# Recognizing a lysine-rich helical surface with a nanobody

Lysine offers a binding partner two kinds of chemistry: a charged tip that can pair with an acid, and a hydrocarbon stem that can lie against a nonpolar group. The site considered here, on a DUF2493 domain-containing protein from Xanthocytophaga, mixes several lysines with small, polar and aromatic residues, mostly on helices. The problem is where to offer charge and where to offer shape.

Target sequence: MRLAITGSRSIQECAELQEELERLPITEMIHGGAAGVDQLAAAWAISKGIKVTEIKPDYTTYGAGAPHIRNSEIVKQADKVLACWDGESKGTASTIKKAEANGKLLKVITYKPEKQIEQPPEQLELW

Starting nanobody: EVQLVESGGGLVQAGGSLRLSCVASGITYGLDFAAWYRQPPGNERDWVATIYDDETDYADSVKGRFTVSRDNAKNTLYLQMNSLEPEDTATYYCWDDINFIWGQGTLVTVSS

The two are predicted to dock like this:
Amino acid sequence: MRLAITGSRSIQECAELQEELERLPITEMIHGGAAGVDQLAAAWAISKGIKVTEIKPDYTTYGAGAPHIRNSEIVKQADKVLACWDGESKGTASTIKKAEANGKLLKVITYKPEKQIEQPPEQLELW
Amino acid sequence: EVQLVESGGGLVQAGGSLRLSCVASGITYGLDFAAWYRQPPGNERDWVATIYDDETDYADSVKGRFTVSRDNAKNTLYLQMNSLEPEDTATYYCWDDINFIWGQGTLVTVSS
Repeated sequence: MRLAITGSRSIQECAELQEELERLPITEMIHGGAAGVDQLAAAWAISKGIKVTEIKPDYTTYGAGAPHIRNSEIVKQADKVLACWDGESKGTASTIKKAEANGKLLKVITYKPEKQIEQPPEQLELW
Repeated sequence: EVQLVESGGGLVQAGGSLRLSCVASGITYGLDFAAWYRQPPGNERDWVATIYDDETDYADSVKGRFTVSRDNAKNTLYLQMNSLEPEDTATYYCWDDINFIWGQGTLVTVSS
């Protein structure tokens, strides 16, 4: 199964993500190269010897819209999409919509960072 | 089933203007994540403009001349094209970035 990973930059650890990944028959992991969830999933896949494909935004071609176009390419290439979402990031929300509309959404793991009193920095224009 | 239908193409003199429309049917969200692309004769399809929620962006070749907009009440995406040049000659396509659906295209020909 070619699995796409999408998720919030604010999530720096998520045990449930690792648990889900361990039980899936993954042959290739596809991610967008963002901080947070993408890096967690990529590191896990590398440790298992799973093929990792990173699709980075092409800002030269698409300008500020590049993350959105990149997210569409991720969903198109994948068989299923697994999301790990803080409930707030808009880039993850839009990728979930795309996966759902195309019948590829496997699961959304909702995860709130342990620092519930402090708001993590958000750079919404990139996600 | 989502369908996109472009209109408003035609023949125009250099320096002229055209307004393209893309009407969507079968959608439940509106055109929240949509784009315009174009395919010049004998070339590949190139990105022109994106409208993603309230944010717009443009290819360098059309900045300041083209404006993308939408009316979700009418499920319609627009492309206002001003100061047209012969290099803008192409078939213009509407793209729904939620459902990954193309329109049929509308031909724009800009004569010198």

All structures and binding effects here are computed, and none is measured. Residues are numbered sequentially along each chain, not by an antibody scheme. Every replacement is in the binder.

## F33→L + N99→T

The binder with F33→L + N99→T is predicted to bind more avidly than the starting design. In CDR1, F33 lies against target S94 and K97, whereas the smaller leucine keeps only S94. Position 99, in CDR3, merely grazes the target before and after, and binder Y52 loses its packing against target S94. These contacts do not explain the gain. Both replacements are carried forward.

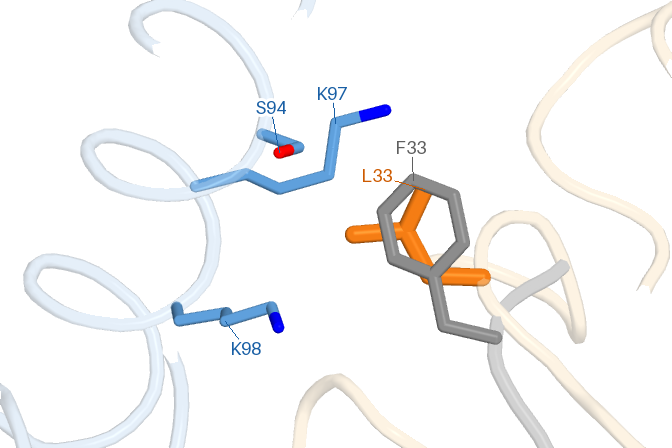
F33→L near target S94, K97 and K98; close-ups show old side chains in gray, new ones in orange and target residues in blue. Each close-up shows one of several predicted models, with close polar atoms joined by dashes; the discussion ignores those that don't recur across predictions.

## D53→V + D97→Y

D53→V + D97→Y likely disfavors complex formation strongly, and no reliable pose emerges. Binder D53, in CDR2, normally pairs with target K97, while binder D97, in CDR3, pairs with target K98 and hydrogen-bonds to S72. Removing both acids plausibly costs too much charge complementarity.

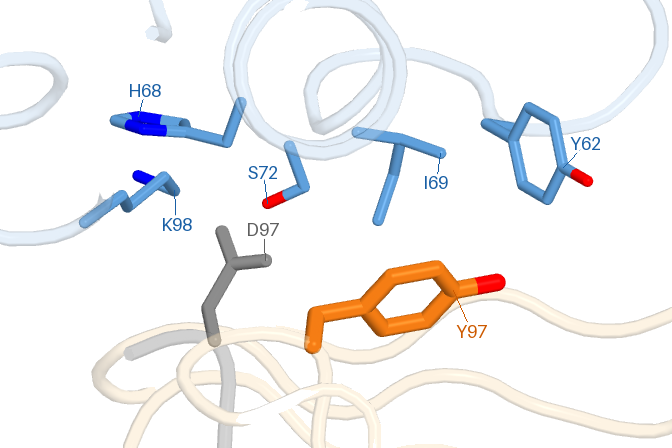
D97→Y with target H68, I69, S72 and K98.

## D32→L + L33→T

For the D32→L + L33→T mutant, predicted affinity falls relative to the best design so far. Leucine cannot reproduce the salt bridge from CDR1's D32 to target K97, and the short threonine gives up target S94, only brushing K98. Binder Y52 regains target S94, but binder Y29 leaves target A101. A looser CDR1 may account for the decline.

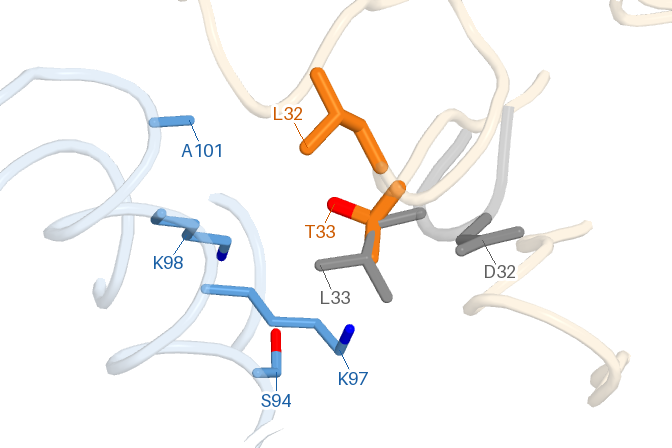
D32→L + L33→T with target S94, K97, K98 and A101.

## D32→N + T99→I

The binder with D32→N + T99→I should, by prediction, bind about as avidly as the best design so far. The bridge to target K97 disappears again, as does Y29's contact with target A101, and I99 stays peripheral. However, binder W47 reaches target I69, and binder D57 hydrogen-bonds to the backbone of target G65, perhaps compensating. Neither replacement is kept.

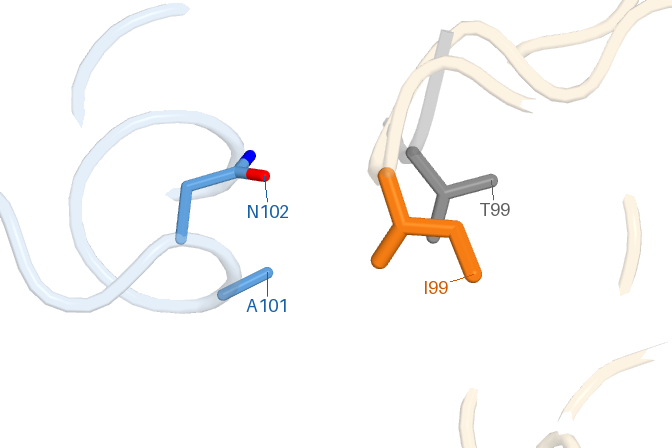
T99→I beside target A101 and N102.

## L33→F + Y52→D

L33→F + Y52→D is expected to disfavor complex formation heavily. In CDR2, Y52 rests on target H68 and hydrogen-bonds to K98; aspartate offers only a hydrogen bond to S94. F33 lies against target K97 and K98, while binder Y29 and D32 lose their partners. Losing the ring against the histidine is a plausible cause, though it is not tested alone.

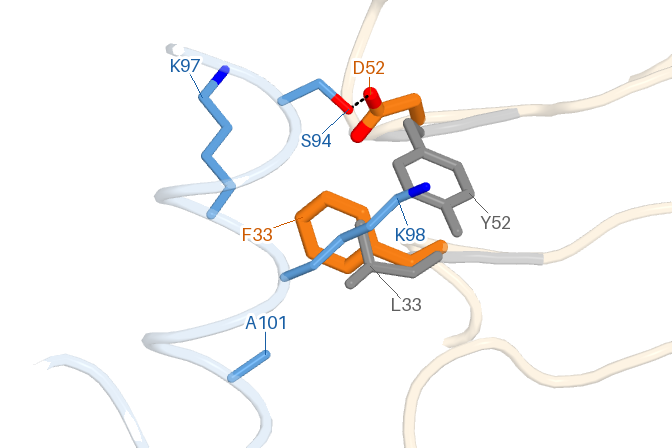
L33→F + Y52→D with target S94, K97, K98 and A101, the old binder laid onto the new pose.

## Y52→N + I98→L

With Y52→N + I98→L, predicted affinity drops sharply and the binder cannot be placed with confidence. Asparagine removes the ring facing target H68. In CDR3, I98 packs against target K97 and makes a backbone hydrogen bond to N102. Leucine has the same backbone but branches differently, so either replacement could upset the fit.

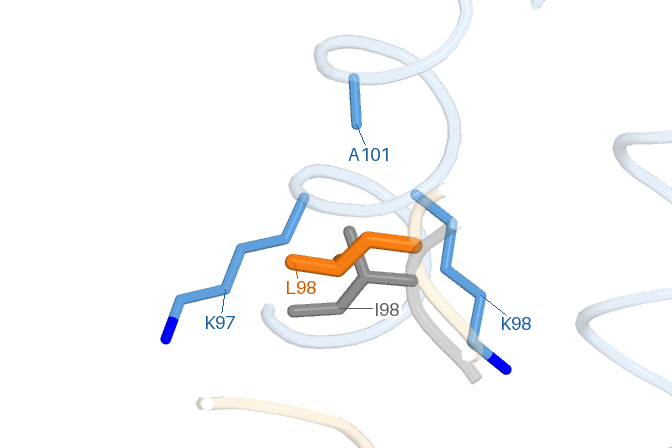
I98→L near target K97, K98 and A101.

## W95→F + F100→L

The binder with W95→F + F100→L is predicted to bind less avidly than the best design so far. Position 95, in CDR3, only skims the target with either ring. F100 sits among target S72, V75, K76, K98 and N102, and leucine fails to reach V75 and K98. This suggests that the hollow suits a broad, flat side chain.

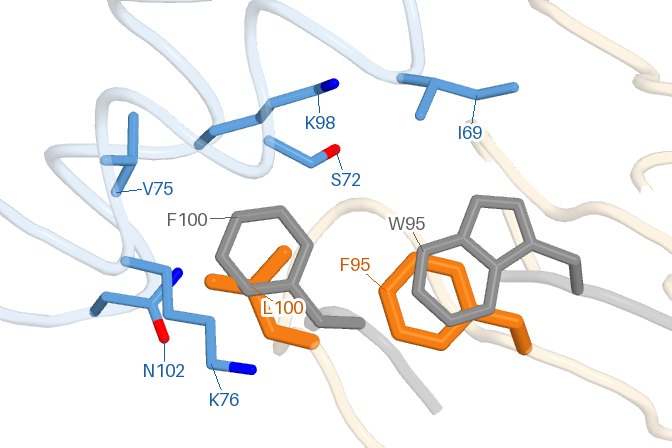
W95→F + F100→L with target I69, S72, V75, K76, K98 and N102.

## Y29→E + F100→L

Y29→E + F100→L likely works strongly against complex formation, leaving the pose uncertain. Alongside the smaller residue at 100, an acid replaces the CDR1 ring that covers target A101. The setback exceeds that of the previous F100→L mutant, hinting that glutamate adds a cost, perhaps through repulsion from target E100.

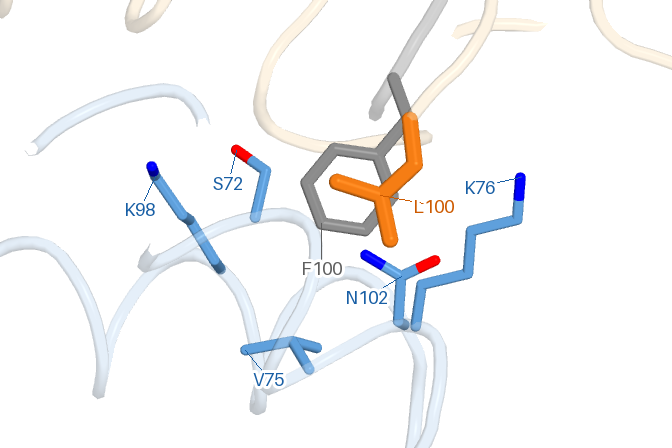
F100→L among target S72, V75, K76, K98 and N102.

## Y52→F + D57→S

For the Y52→F + D57→S mutant, computed affinity rises above that of the best design so far. F52 keeps the contact with target H68 while giving up the hydrogen bond to K98, so the hydroxyl appears dispensable. Also in CDR2, D57 grazes target A64, and serine lightly meets Y62, A64 and G65. Shedding polar groups that are costly to desolvate may help. Both replacements are retained.

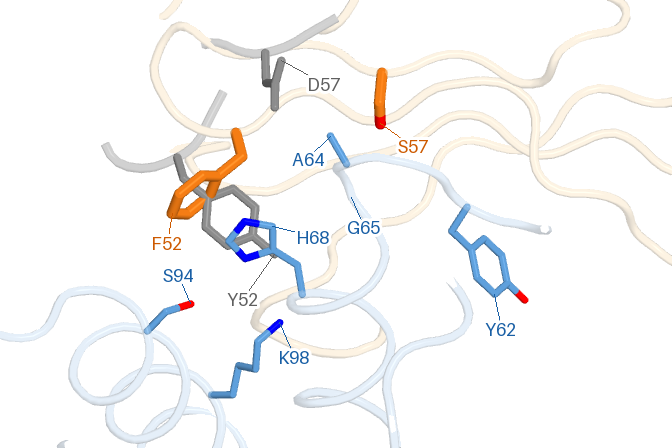
Y52→F + D57→S with target Y62, A64, G65, H68, S94 and K98.

## F52→Y + I98→A

The binder with F52→Y + I98→A is expected to bind far less avidly than the best design so far, and it finds no dependable pose. Tyrosine at 52 is tolerated in earlier designs, so suspicion falls on alanine. Its methyl group is probably too small to cover target K97 and K98 as isoleucine does.

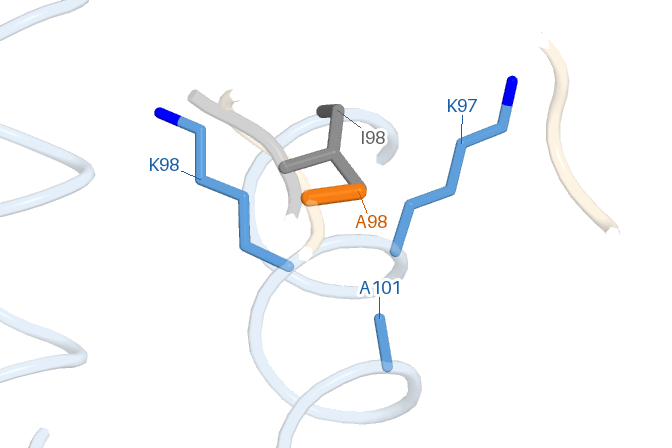
I98→A near target K97, K98 and A101.

## S57→W + D97→E

S57→W + D97→E likely favors complex formation. Where serine makes glancing contact, tryptophan spreads over target A64, G65 and H68, whose small alanine and glycine leave room for a ring. Binder E97, longer than aspartate, keeps a hydrogen bond to target S72 and packs against I69 and S72, but gives up the K98 salt bridge and the backbone hydrogen bonds.

Binder F52 also gains target K90 and S94, and binder D53 pairs with K90. The broader fit plausibly explains the improvement, though neither replacement can be credited alone. Both are carried forward.

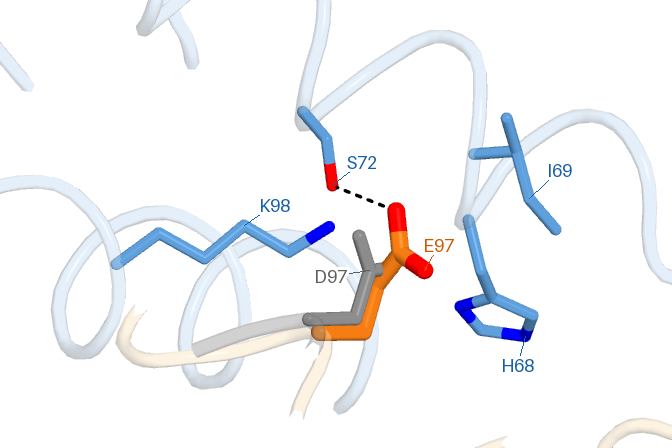
D97→E with target H68, I69, S72 and K98.

## E97→D + T99→L

With E97→D + T99→L, predicted affinity falls below that of the best design so far. Aspartate restores the bridge to target K98 but loses the packing against I69 and S72. L99 settles on target A101, while binder Y29 loses a hydrogen bond to target E100. An added salt bridge thus does not guarantee a better design.

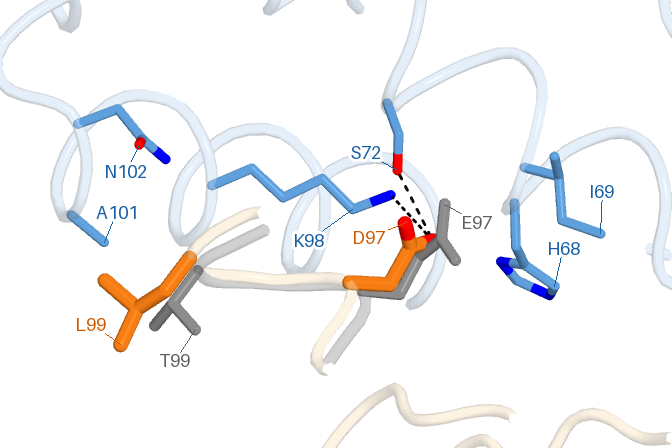
E97→D + T99→L with target H68, I69, S72, K98, A101 and N102.

## Y29→R + L33→I

The binder with Y29→R + L33→I should bind much less avidly than the best design so far, according to the prediction. Y29 lies against target K97 and A101 and hydrogen-bonds to E100; arginine finds no lasting partner. L33 now rests on target H68, which isoleucine misses. Binder F52, E97 and F100 also lose contacts, suggesting that the disturbance spreads beyond CDR1.

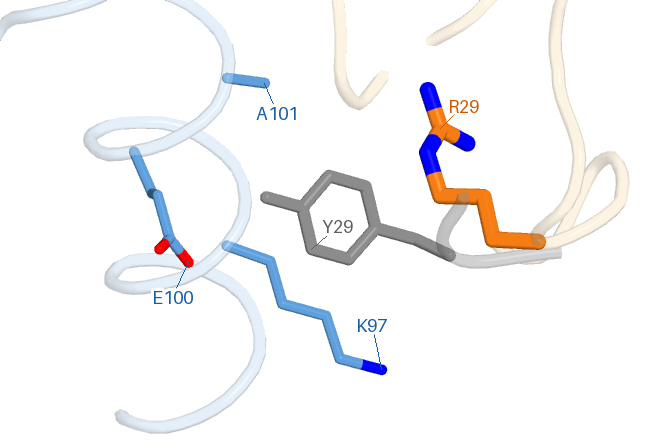
Y29→R near target K97, E100 and A101.

## Y29→W + F100→Y

Y29→W + F100→Y is predicted to hinder complex formation severely, with no convincing pose. Both positions remain aromatic, but tryptophan lacks the hydroxyl that can reach target E100, and tyrosine brings one toward the hollow by target V75. Extra bulk at either position may be responsible.

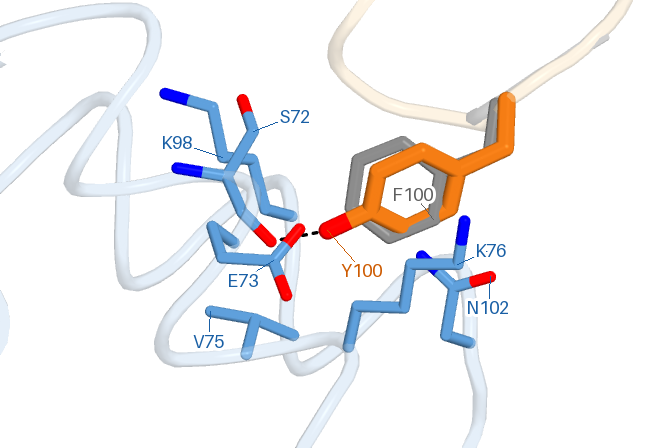
F100→Y with target S72, E73, V75, K76, K98 and N102.

## Y29→Q + D53→E

For the Y29→Q + D53→E mutant, predicted affinity stays about level with the best design so far. Glutamine gives up tyrosine's contacts and only brushes target K97. E53 preserves the salt bridge to target K90 and adds packing against it, possibly offsetting that loss. The ring at 29 is therefore not indispensable, but neither replacement is adopted.

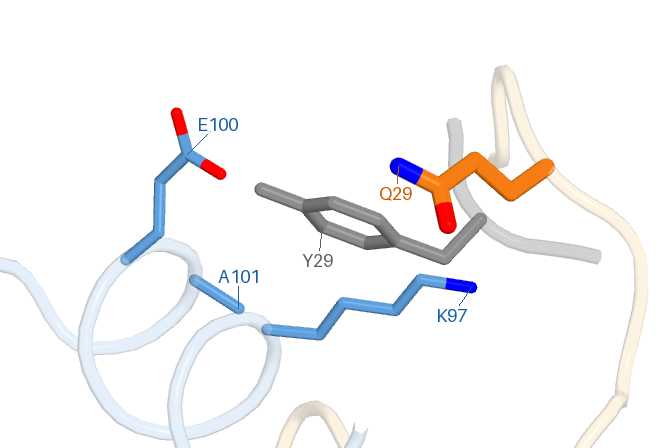
Y29→Q near target K97, E100 and A101.

## L33→S + W57→L

The binder with L33→S + W57→L is predicted to bind far less avidly than the best design so far. Serine hardly reaches target H68, and L57 retains only target A64, so the histidine loses two packing partners. Binder Y29 slips from target K97 and E100, and framework W47 trades target T61 for G65. A new contact between binder F52 and target W127 apparently cannot compensate.

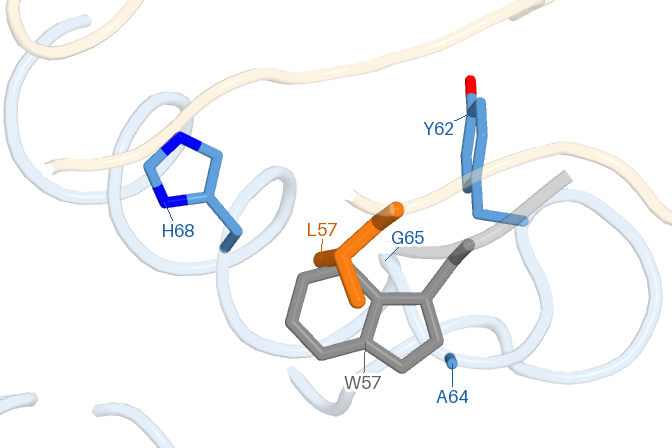
W57→L with target Y62, A64, G65 and H68.

## W95→H + F100→E

W95→H + F100→E likely disfavors complex formation by a wide margin. Histidine loses tryptophan's faint contact with target K76. The new glutamate forms a salt bridge with that lysine but abandons all of phenylalanine's packing, and binder Y29 again leaves target K97 and E100. Charge pairing seems a poor substitute for filling this hollow.

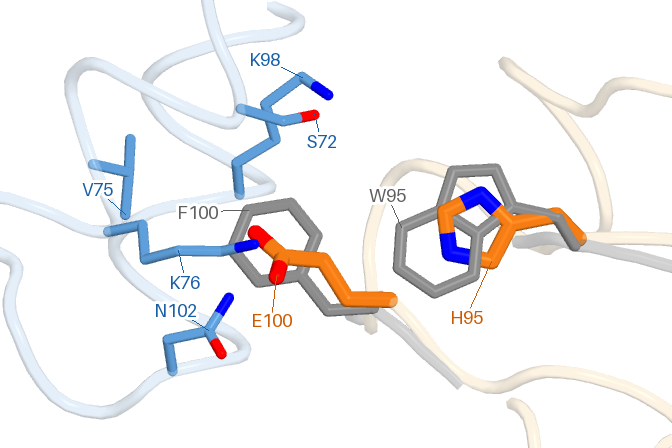
W95→H + F100→E with target S72, V75, K76, K98 and N102.

## Y29→D + F100→Y

With Y29→D + F100→Y, expected affinity falls steeply and the binding mode is unresolved. Aspartate puts a short acid where tyrosine bonds to target E100, and the ring at binder position 100 again gains a hydroxyl. Both F100→Y mutants fare badly, but both also alter Y29, so the cause remains open.

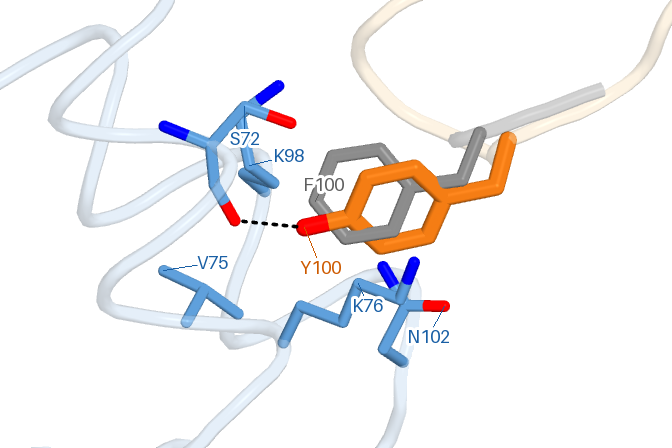
F100→Y among target S72, V75, K76, K98 and N102.

## W95→E + F100→A

The binder with W95→E + F100→A is predicted to bind much less avidly than the best design so far, and no trustworthy complex forms. Alanine removes the ring between target V75, K76 and K98, which is a likely cause. Glutamate at 95 replaces a bulky residue that has little target contact but might support CDR3.

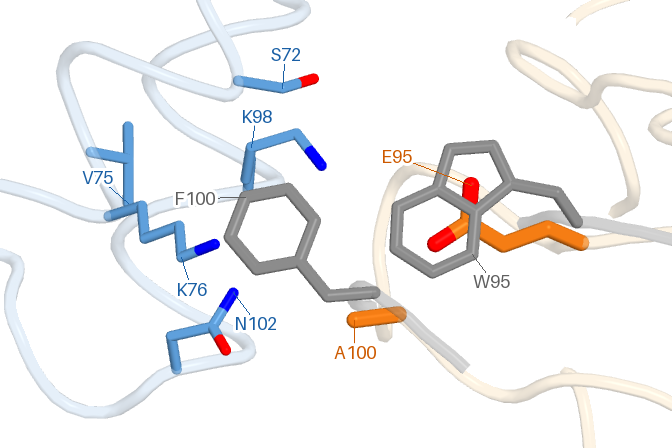
W95→E + F100→A with target S72, V75, K76, K98 and N102.

## What this target wants from a binder

The best design overall carries F33→L + Y52→F + D57→W + D97→E + N99→T. It is predicted to bind far better than the starting nanobody, with a confidently modelled interface.

Final sequence: EVQLVESGGGLVQAGGSLRLSCVASGITYGLDLAAWYRQPPGNERDWVATIFDDETWYADSVKGRFTVSRDNAKNTLYLQMNSLEPEDTATYYCWDEITFIWGQGTLVTVSS

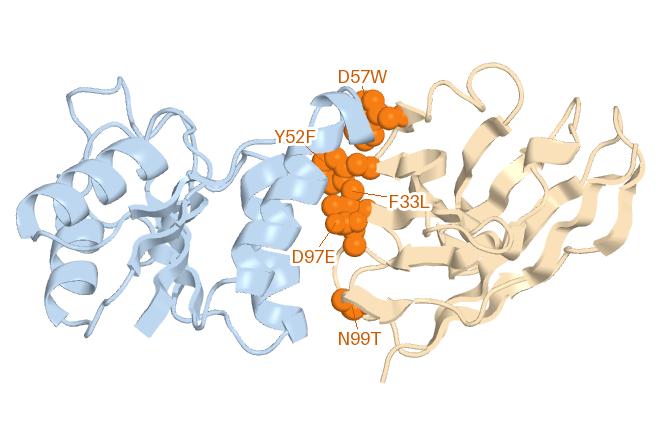
The final complex, with the target pale blue, the binder pale orange and side chains that differ from the start as orange spheres.

Because replacements come in pairs, preferences at single positions are inferences. The predictions favor two well-packed regions. In one, binder L33, F52 and W57 gather around target H68, with framework W47 against target T61 and Y62. In the other, binder F100 fills the hollow by target V75, while binder I98 covers target K97 and K98 and bonds through its backbone to N102.

Acids suit the positions around these regions: binder D32 meets target K97, binder D53 meets target K90, and binder E97 reaches target I69 and S72. Binder Y29 bridges target K97, E100 and A101. There is some latitude, since N32 with I99, or Q29 with E53, leaves predicted binding about level.

The predictions argue against replacing F100, altering I98, losing the ring at 52, putting small polar residues at 33, placing a charge at 29 or removing the acids at 53 and 97 together. Above all, they favor keeping the nonpolar packing intact over trading it for another salt bridge.